Biochemist: How does a nanobody grip a surface that mixes charged arginines with small strand residues such as threonine, valine and alanine? That is the problem posed by this Ig-fold domain-containing exo-beta-D-glucosaminidase protein from an unclassified Streptomyces.

The target sequence is: MRSLGGLPDARLTVTALGRTRKGDREEARVRVGNRGRAVAAMTRLSLREARGGDRVLPTLYSDNYLWLLPGESRTVTLFWPRTAAHAGLTVRAEPFNGSPVSAGA

The starting nanobody is: QVQLAETGGGLVQPGGARTLSCAASESISSFDFMGWYRQAPGKPRELVAEISSDGTKFYGDSLKGRFTISRDNAANTVNLQMNNLAPEDTALYYCNAEIIVDGIQNPYWGQGTQVTVSS

Structure prediction before any mutation:
Amino acid sequence: MRSLGGLPDARLTVTALGRTRKGDREEARVRVGNRGRAVAAMTRLSLREARGGDRVLPTLYSDNYLWLLPGESRTVTLFWPRTAAHAGLTVRAEPFNGSPVSAGA
Amino acid sequence: QVQLAETGGGLVQPGGARTLSCAASESISSFDFMGWYRQAPGKPRELVAEISSDGTKFYGDSLKGRFTISRDNAANTVNLQMNNLAPEDTALYYCNAEIIVDGIQNPYWGQGTQVTVSS
């Protein structure tokens, strides 16, 4: 039996496409791109505070745990309750097979 | 501090061609990715084309075949050749460059150059 641990490392990008406010919630759109030659397996997205790295909860995702073929991209919308306290927000993309990448939301 | 400057925008007739150029204040070989995004009024920003440090090119889903990205190391620019332009290509075109340091993606954006396709 073969495991996913044998996959070469993925190489991901995250690109902020814009933020909007919808009532008492904020919405962000990001493009997650696989720019390597390996599939990006089970790529988890999380919205985090830039300072300290804590997850912003609750956050809803239009899609998550992405499987991206080489060269493929996916646009994901994030929704979370508006807060006044965040100094900055990032989106972290963490594939099963490779190092995570983080970018400002 | 990285600075990006776009040139080549303007008014063009349908079916026409245009080359956009992005000059960088740093060597373009120092970026993990450089590319072009665009945003039309009332639409989300979208990828047009991107070139990685190893020369691999990526294009937006609906744009492949009409647009070509290239690097010019001697001029220190990244260029976008746009052919067979249509009114739906009217947008503000942004140069983008990315440096990834310890898993942190650091984007740099130009001010944008307007391309307007109309008769």

Structural biologist: The structures and outcomes I describe are computed predictions, plausible but untested by experiment. Numbering is sequential along each chain, and each mutant is built from and compared with the running best.

Biochemist: What happens with K57L in CDR2 and V101I in CDR3?

Structural biologist: The pair is predicted to be damaging. Neither position touches the target consistently, before or after, and binder Gln105 even gains contact with target Val101. The contacts don't explain this result.

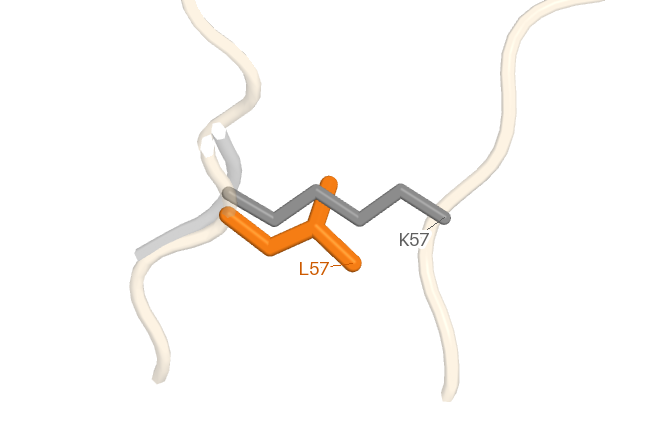
K57L, with no target residue near enough to draw; close-ups show old side chains in gray, new ones in orange and target residues in blue. Throughout, dashed lines are the polar contacts of just the one model drawn; the text counts only contacts that most of the models share.

Biochemist: And D32L, in CDR1?

Structural biologist: That is predicted to be severely damaging. Binder Asp32 forms a salt bridge with target Arg11, and the leucine mutant has no reliable docking position. The starting arrangement probably depends on that charge pairing.

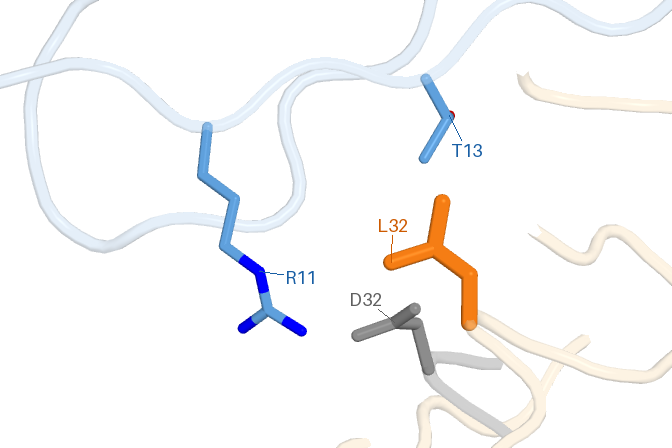
D32L beside target Arg11 and Thr13.

Biochemist: What about E50V in CDR2 with I100R in CDR3?

Structural biologist: Together they are predicted to be very damaging. Binder Glu50 pairs with target Arg35, while Ile100 rests against target Val101. The mutant removes an acid and puts a charge at a hydrophobic contact; either could explain why it cannot be placed with confidence.

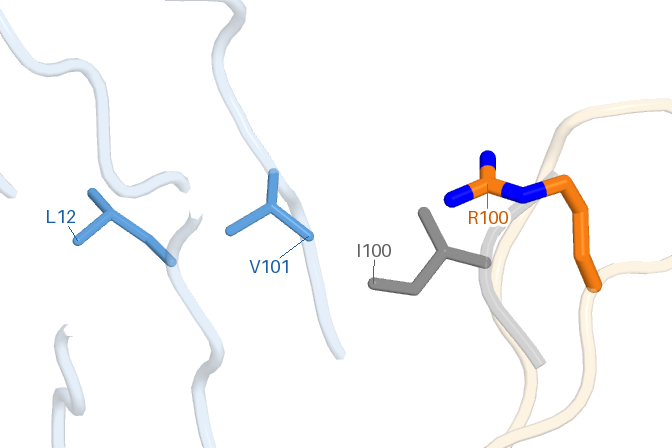
I100R overlaid on the earlier pose, near target Leu12 and Val101.

Biochemist: Suppose we combine F33R in CDR1 and G103I in CDR3.

Structural biologist: Heavy damage is predicted. Binder Phe33 lies against target Arg11, Thr13 and Arg35, where another arginine might be repelled. Binder Gly103 hydrogen-bonds to target Ser102, backbone to backbone, and a branched side chain could strain that geometry. No dependable complex emerges, and the two effects can't be separated.

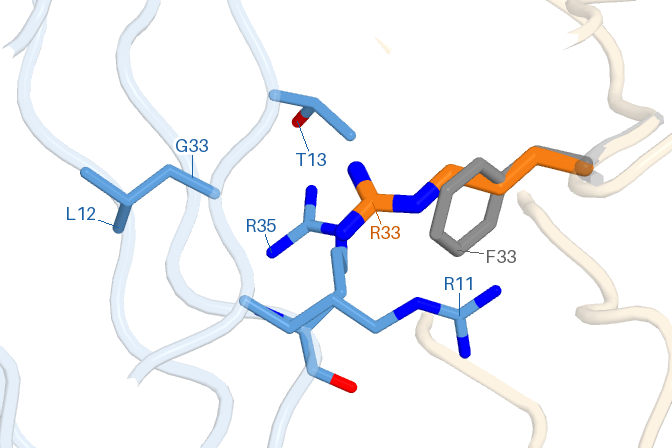
F33R overlaid on the earlier pose, near target Arg11, Thr13 and Arg35.

Biochemist: How does I100P fare?

Structural biologist: It is predicted to be highly damaging, leaving the binder's placement uncertain. Proline shortens the side chain that meets target Val101, restricts the backbone and removes its NH, so it may distort CDR3.

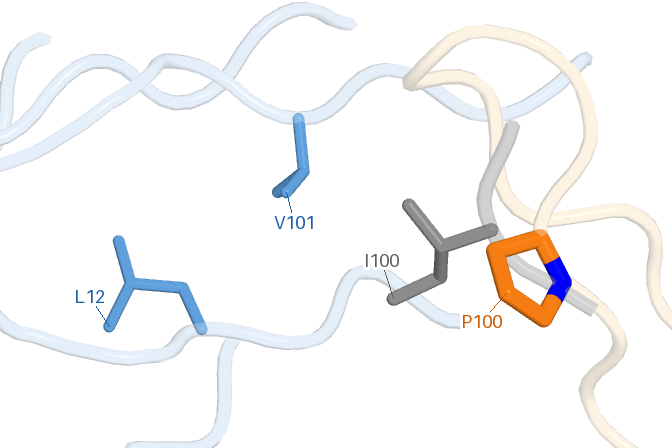
I100P near target Leu12 and Val101.

Biochemist: And S52K with F58W, both in CDR2?

Structural biologist: These too are predicted to be severely damaging. Binder Ser52 only grazes target Arg11, and Phe58 sits against target Arg35 and Gly71. Lysine brings positive charge toward the arginines and tryptophan adds bulk, either of which might explain the lack of a clear binding mode.

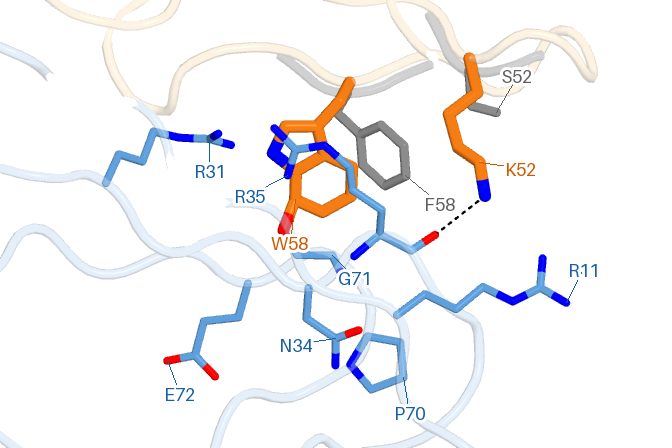
F58W and S52K among target Arg11, Arg31, Arg35 and Gly71.

Biochemist: What do F33E and F58A do together?

Structural biologist: The prediction is that they are very damaging. Both binder rings flanking target Arg35 disappear, and no convincing pose remains. Aromatic faces suit arginine's flat guanidinium group, and an added acid apparently cannot make up for losing both.

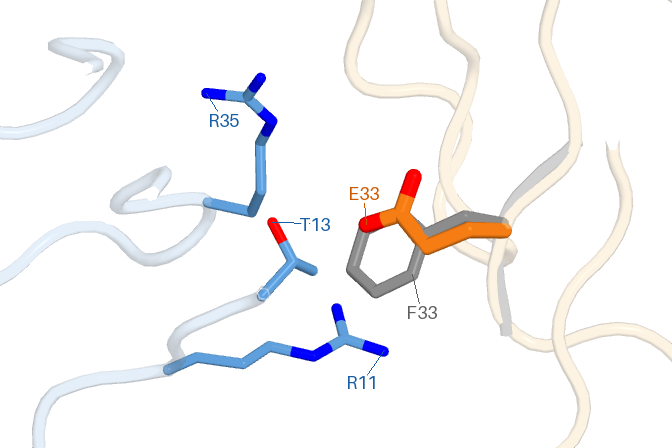
F33E overlaid on the earlier pose, beside target Arg11, Thr13 and Arg35.

Biochemist: What about F33Y?

Structural biologist: It is predicted to be strongly advantageous, and becomes the running best. Tyr33 stays against target Arg35 but leaves Arg11 and Thr13 as the nanobody shifts. In CDR2, Asp54 gains a salt bridge to target Arg11, while Thr56 hydrogen-bonds to that arginine and touches target Arg37. In the framework, Tyr37 lets go of target Thr15, and Pro44 of target Arg29. I infer that tyrosine preserves the ring contact while its hydroxyl favors a different seating.

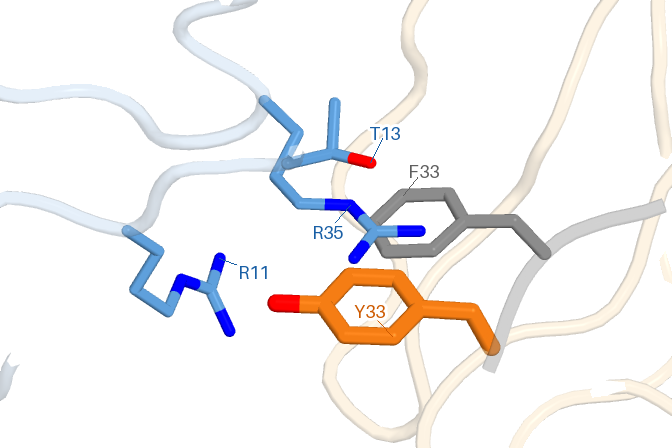
F33Y beside target Arg11, Thr13 and Arg35.

Biochemist: From there, what of T56W and G103M?

Structural biologist: That mutant is predicted to be damaging. Binder Thr56 hydrogen-bonds to target Arg11 and Arg37; tryptophan still touches Arg37 but loses those bonds and the contact with target Gly36. Binder Phe58 also leaves target Gly33. Met103 keeps the backbone bond to target Ser102 and reaches target Pro100. The lost polar contacts are a plausible cause, though neither mutation is isolated.

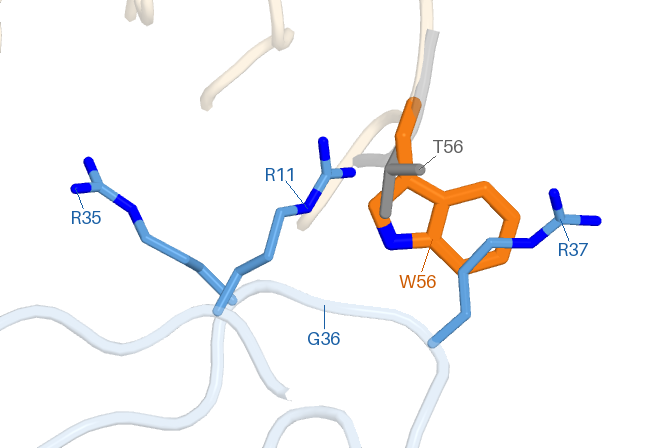
T56W near target Arg11, Gly36 and Arg37.

Biochemist: And S52L?

Structural biologist: On its own, it is predicted to be severely damaging. Where serine brushes target Arg11, leucine presses against target Arg35, and the binder moves. Its Tyr33 and Tyr37 regain target Thr13 and Thr15 respectively, but Asp54 loses its salt bridge and Thr56 its hydrogen bonds. Considering the lysine mutant too, position 52 seems to need a small residue.

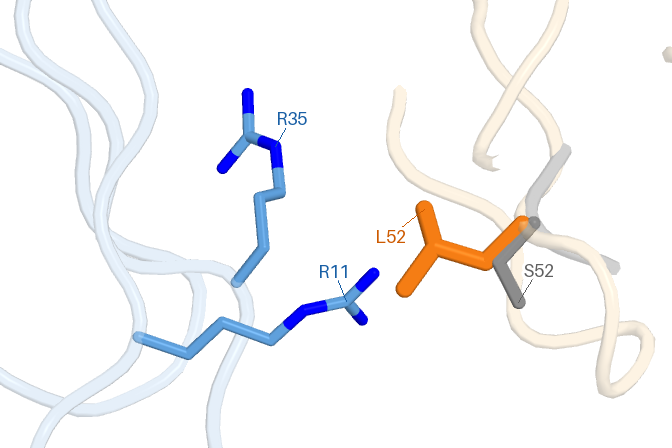
S52L near target Arg11 and Arg35, with the old binder overlaid on the new pose.

Biochemist: How about D54G with I100R?

Structural biologist: The combination is predicted to be highly damaging, with no trustworthy docking. Glycine removes the salt bridge to target Arg11. Binder Ile100 now only skims target Arg35 and Val101, but an arginine there would approach a like charge. Either change could be responsible.

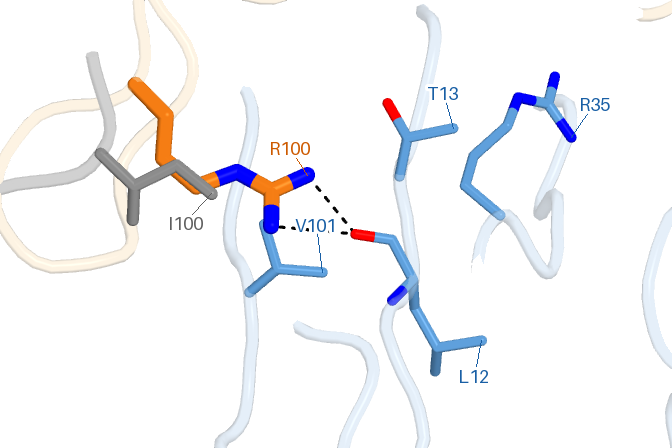
I100R near target Leu12, Thr13, Arg35 and Val101.

Biochemist: What happens with I104Y and P107S in CDR3?

Structural biologist: They are predicted to be advantageous, and both join the running best. Binder Ile104 hardly reaches target Ser102, whereas tyrosine lies along Ser102 and Ala103 and hydrogen-bonds to the backbone of target Gly104. Neither proline nor serine at 107 makes a persistent contact. The pose shifts: binder Tyr33 meets target Thr13, Tyr37 meets target Leu17, and Pro44 returns to target Arg29. Binder Asp54 and Thr56 release target Arg11, and Thr56 no longer rests on target Arg37, so those contacts appear replaceable. Tyrosine looks the likelier contributor, but serine could alter the loop.

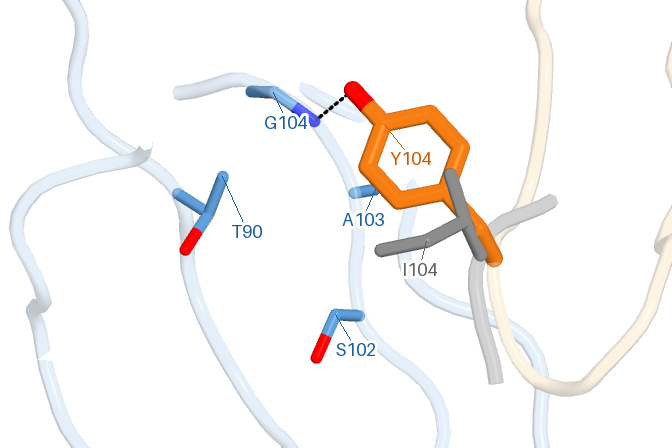
I104Y beside target Ser102, Ala103 and Gly104.

Biochemist: And E50K?

Structural biologist: Expect it to be very damaging: that is the prediction. Reversing the charge replaces the salt bridge to target Arg35 with likely repulsion, and the model finds no settled complex. Together with the earlier valine mutant, this suggests that binder position 50 needs its acid.

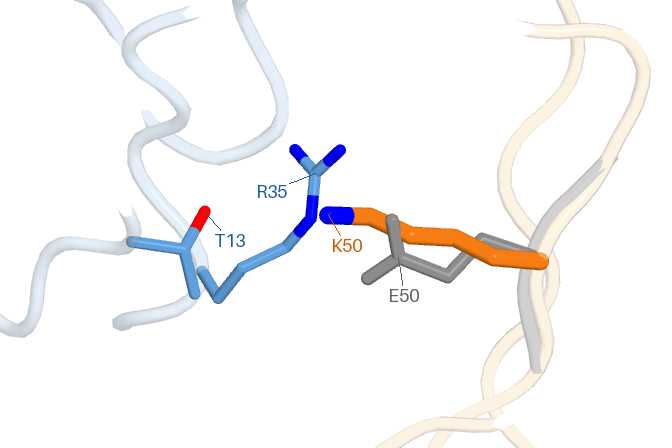
E50K overlaid on the earlier pose, near target Thr13 and Arg35.

Biochemist: What about E98I and V101R, in CDR3?

Structural biologist: This pair is predicted to be advantageous and is carried forward. Binder Glu98 hydrogen-bonds to target Thr15, which isoleucine only brushes. Binder position 101 has no lasting contact as valine or arginine. Removing a partly buried charge might help, but the contacts alone don't account for the gain.

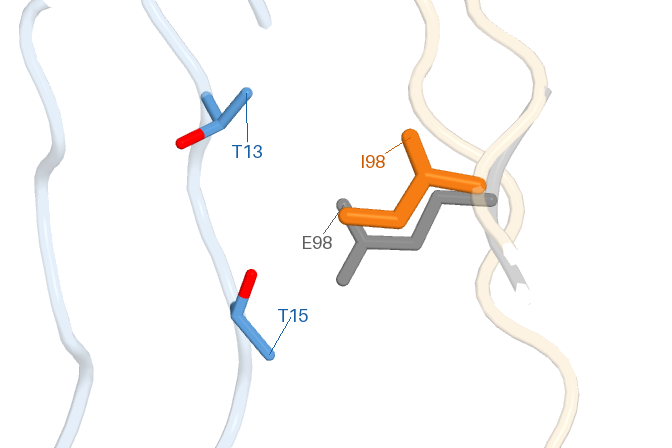
E98I beside target Thr13 and Thr15.

Biochemist: How do I98L and Y104Q compare with that?

Structural biologist: They are predicted to be severely damaging. Leu98 rests on target Thr13 instead of brushing Thr15. Gln104 merely grazes target Ser102, losing tyrosine's contact with Ala103 and its bond to target Gly104. Binder Gln105 trades its packing against target Val14 and its bond to Thr15 for target Val101 and a bond to the backbone of Leu12. The missing ring is a likely cause, though leucine may contribute.

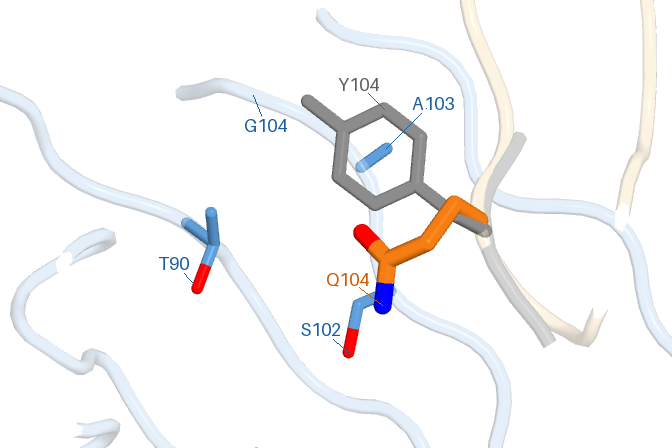
Y104Q near target Ser102, Ala103 and Gly104.

Biochemist: And Y104Q with S107A?

Structural biologist: Again the mutant is predicted to be highly damaging. Gln104 gives up the same contacts, and Ala107 loses serine's light touch on target Thr15. Binder Gln105 loses its bond to that threonine but gains target Ala103, and binder Tyr37 picks up Thr15. Two mutants sharing Y104Q fare badly, which points to the tyrosine without proving it.

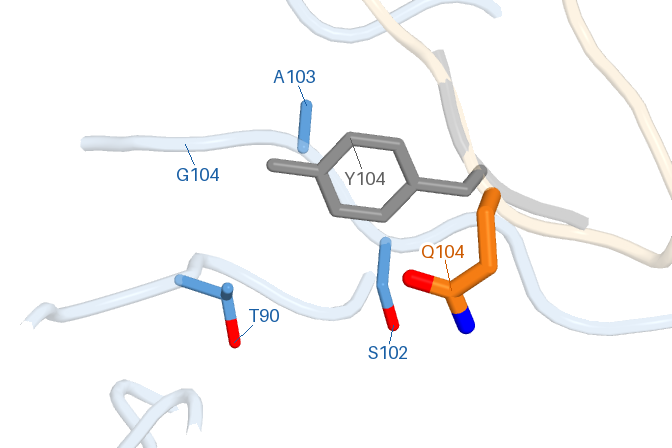
Y104Q near target Thr90, Ser102, Ala103 and Gly104.

Biochemist: Which design is best overall?

Structural biologist: The one carrying F33Y, E98I, V101R, I104Y and P107S. It is predicted to be far better than the start, with a confidently modelled interface.

Its sequence is: QVQLAETGGGLVQPGGARTLSCAASESISSFDYMGWYRQAPGKPRELVAEISSDGTKFYGDSLKGRFTISRDNAANTVNLQMNNLAPEDTALYYCNAIIIRDGYQNSYWGQGTQVTVSS

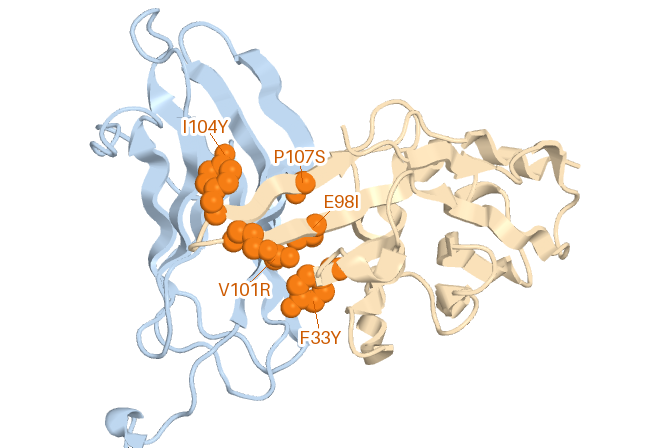
The final complex, with the target pale blue, the binder pale orange and the changed side chains as orange spheres.

Biochemist: So what does this target want from a binder?

Structural biologist: The predictions favor surrounding target Arg35 with an acid, Glu50, and aromatic rings, Tyr33 and Phe58. In CDR3, they favor Gly103 and Gln105 making backbone bonds to target Ser102, Gln105 also bonding to target Val14 and Thr15, and a tyrosine at 104 covering target Ser102 and Ala103. The binder's framework adds packing: Tyr37 on target Leu17 and Arg31, Pro44 on Arg29, Leu47 on Arg31 and Trp109 on Thr15.

They also favor keeping binder Ser52 small and retaining Ile100 and Asp32, although the aspartate's salt bridge is absent from the final interface. Avoid positive charge facing the target's arginines, stripping away the aromatic rings, and proline at binder position 100.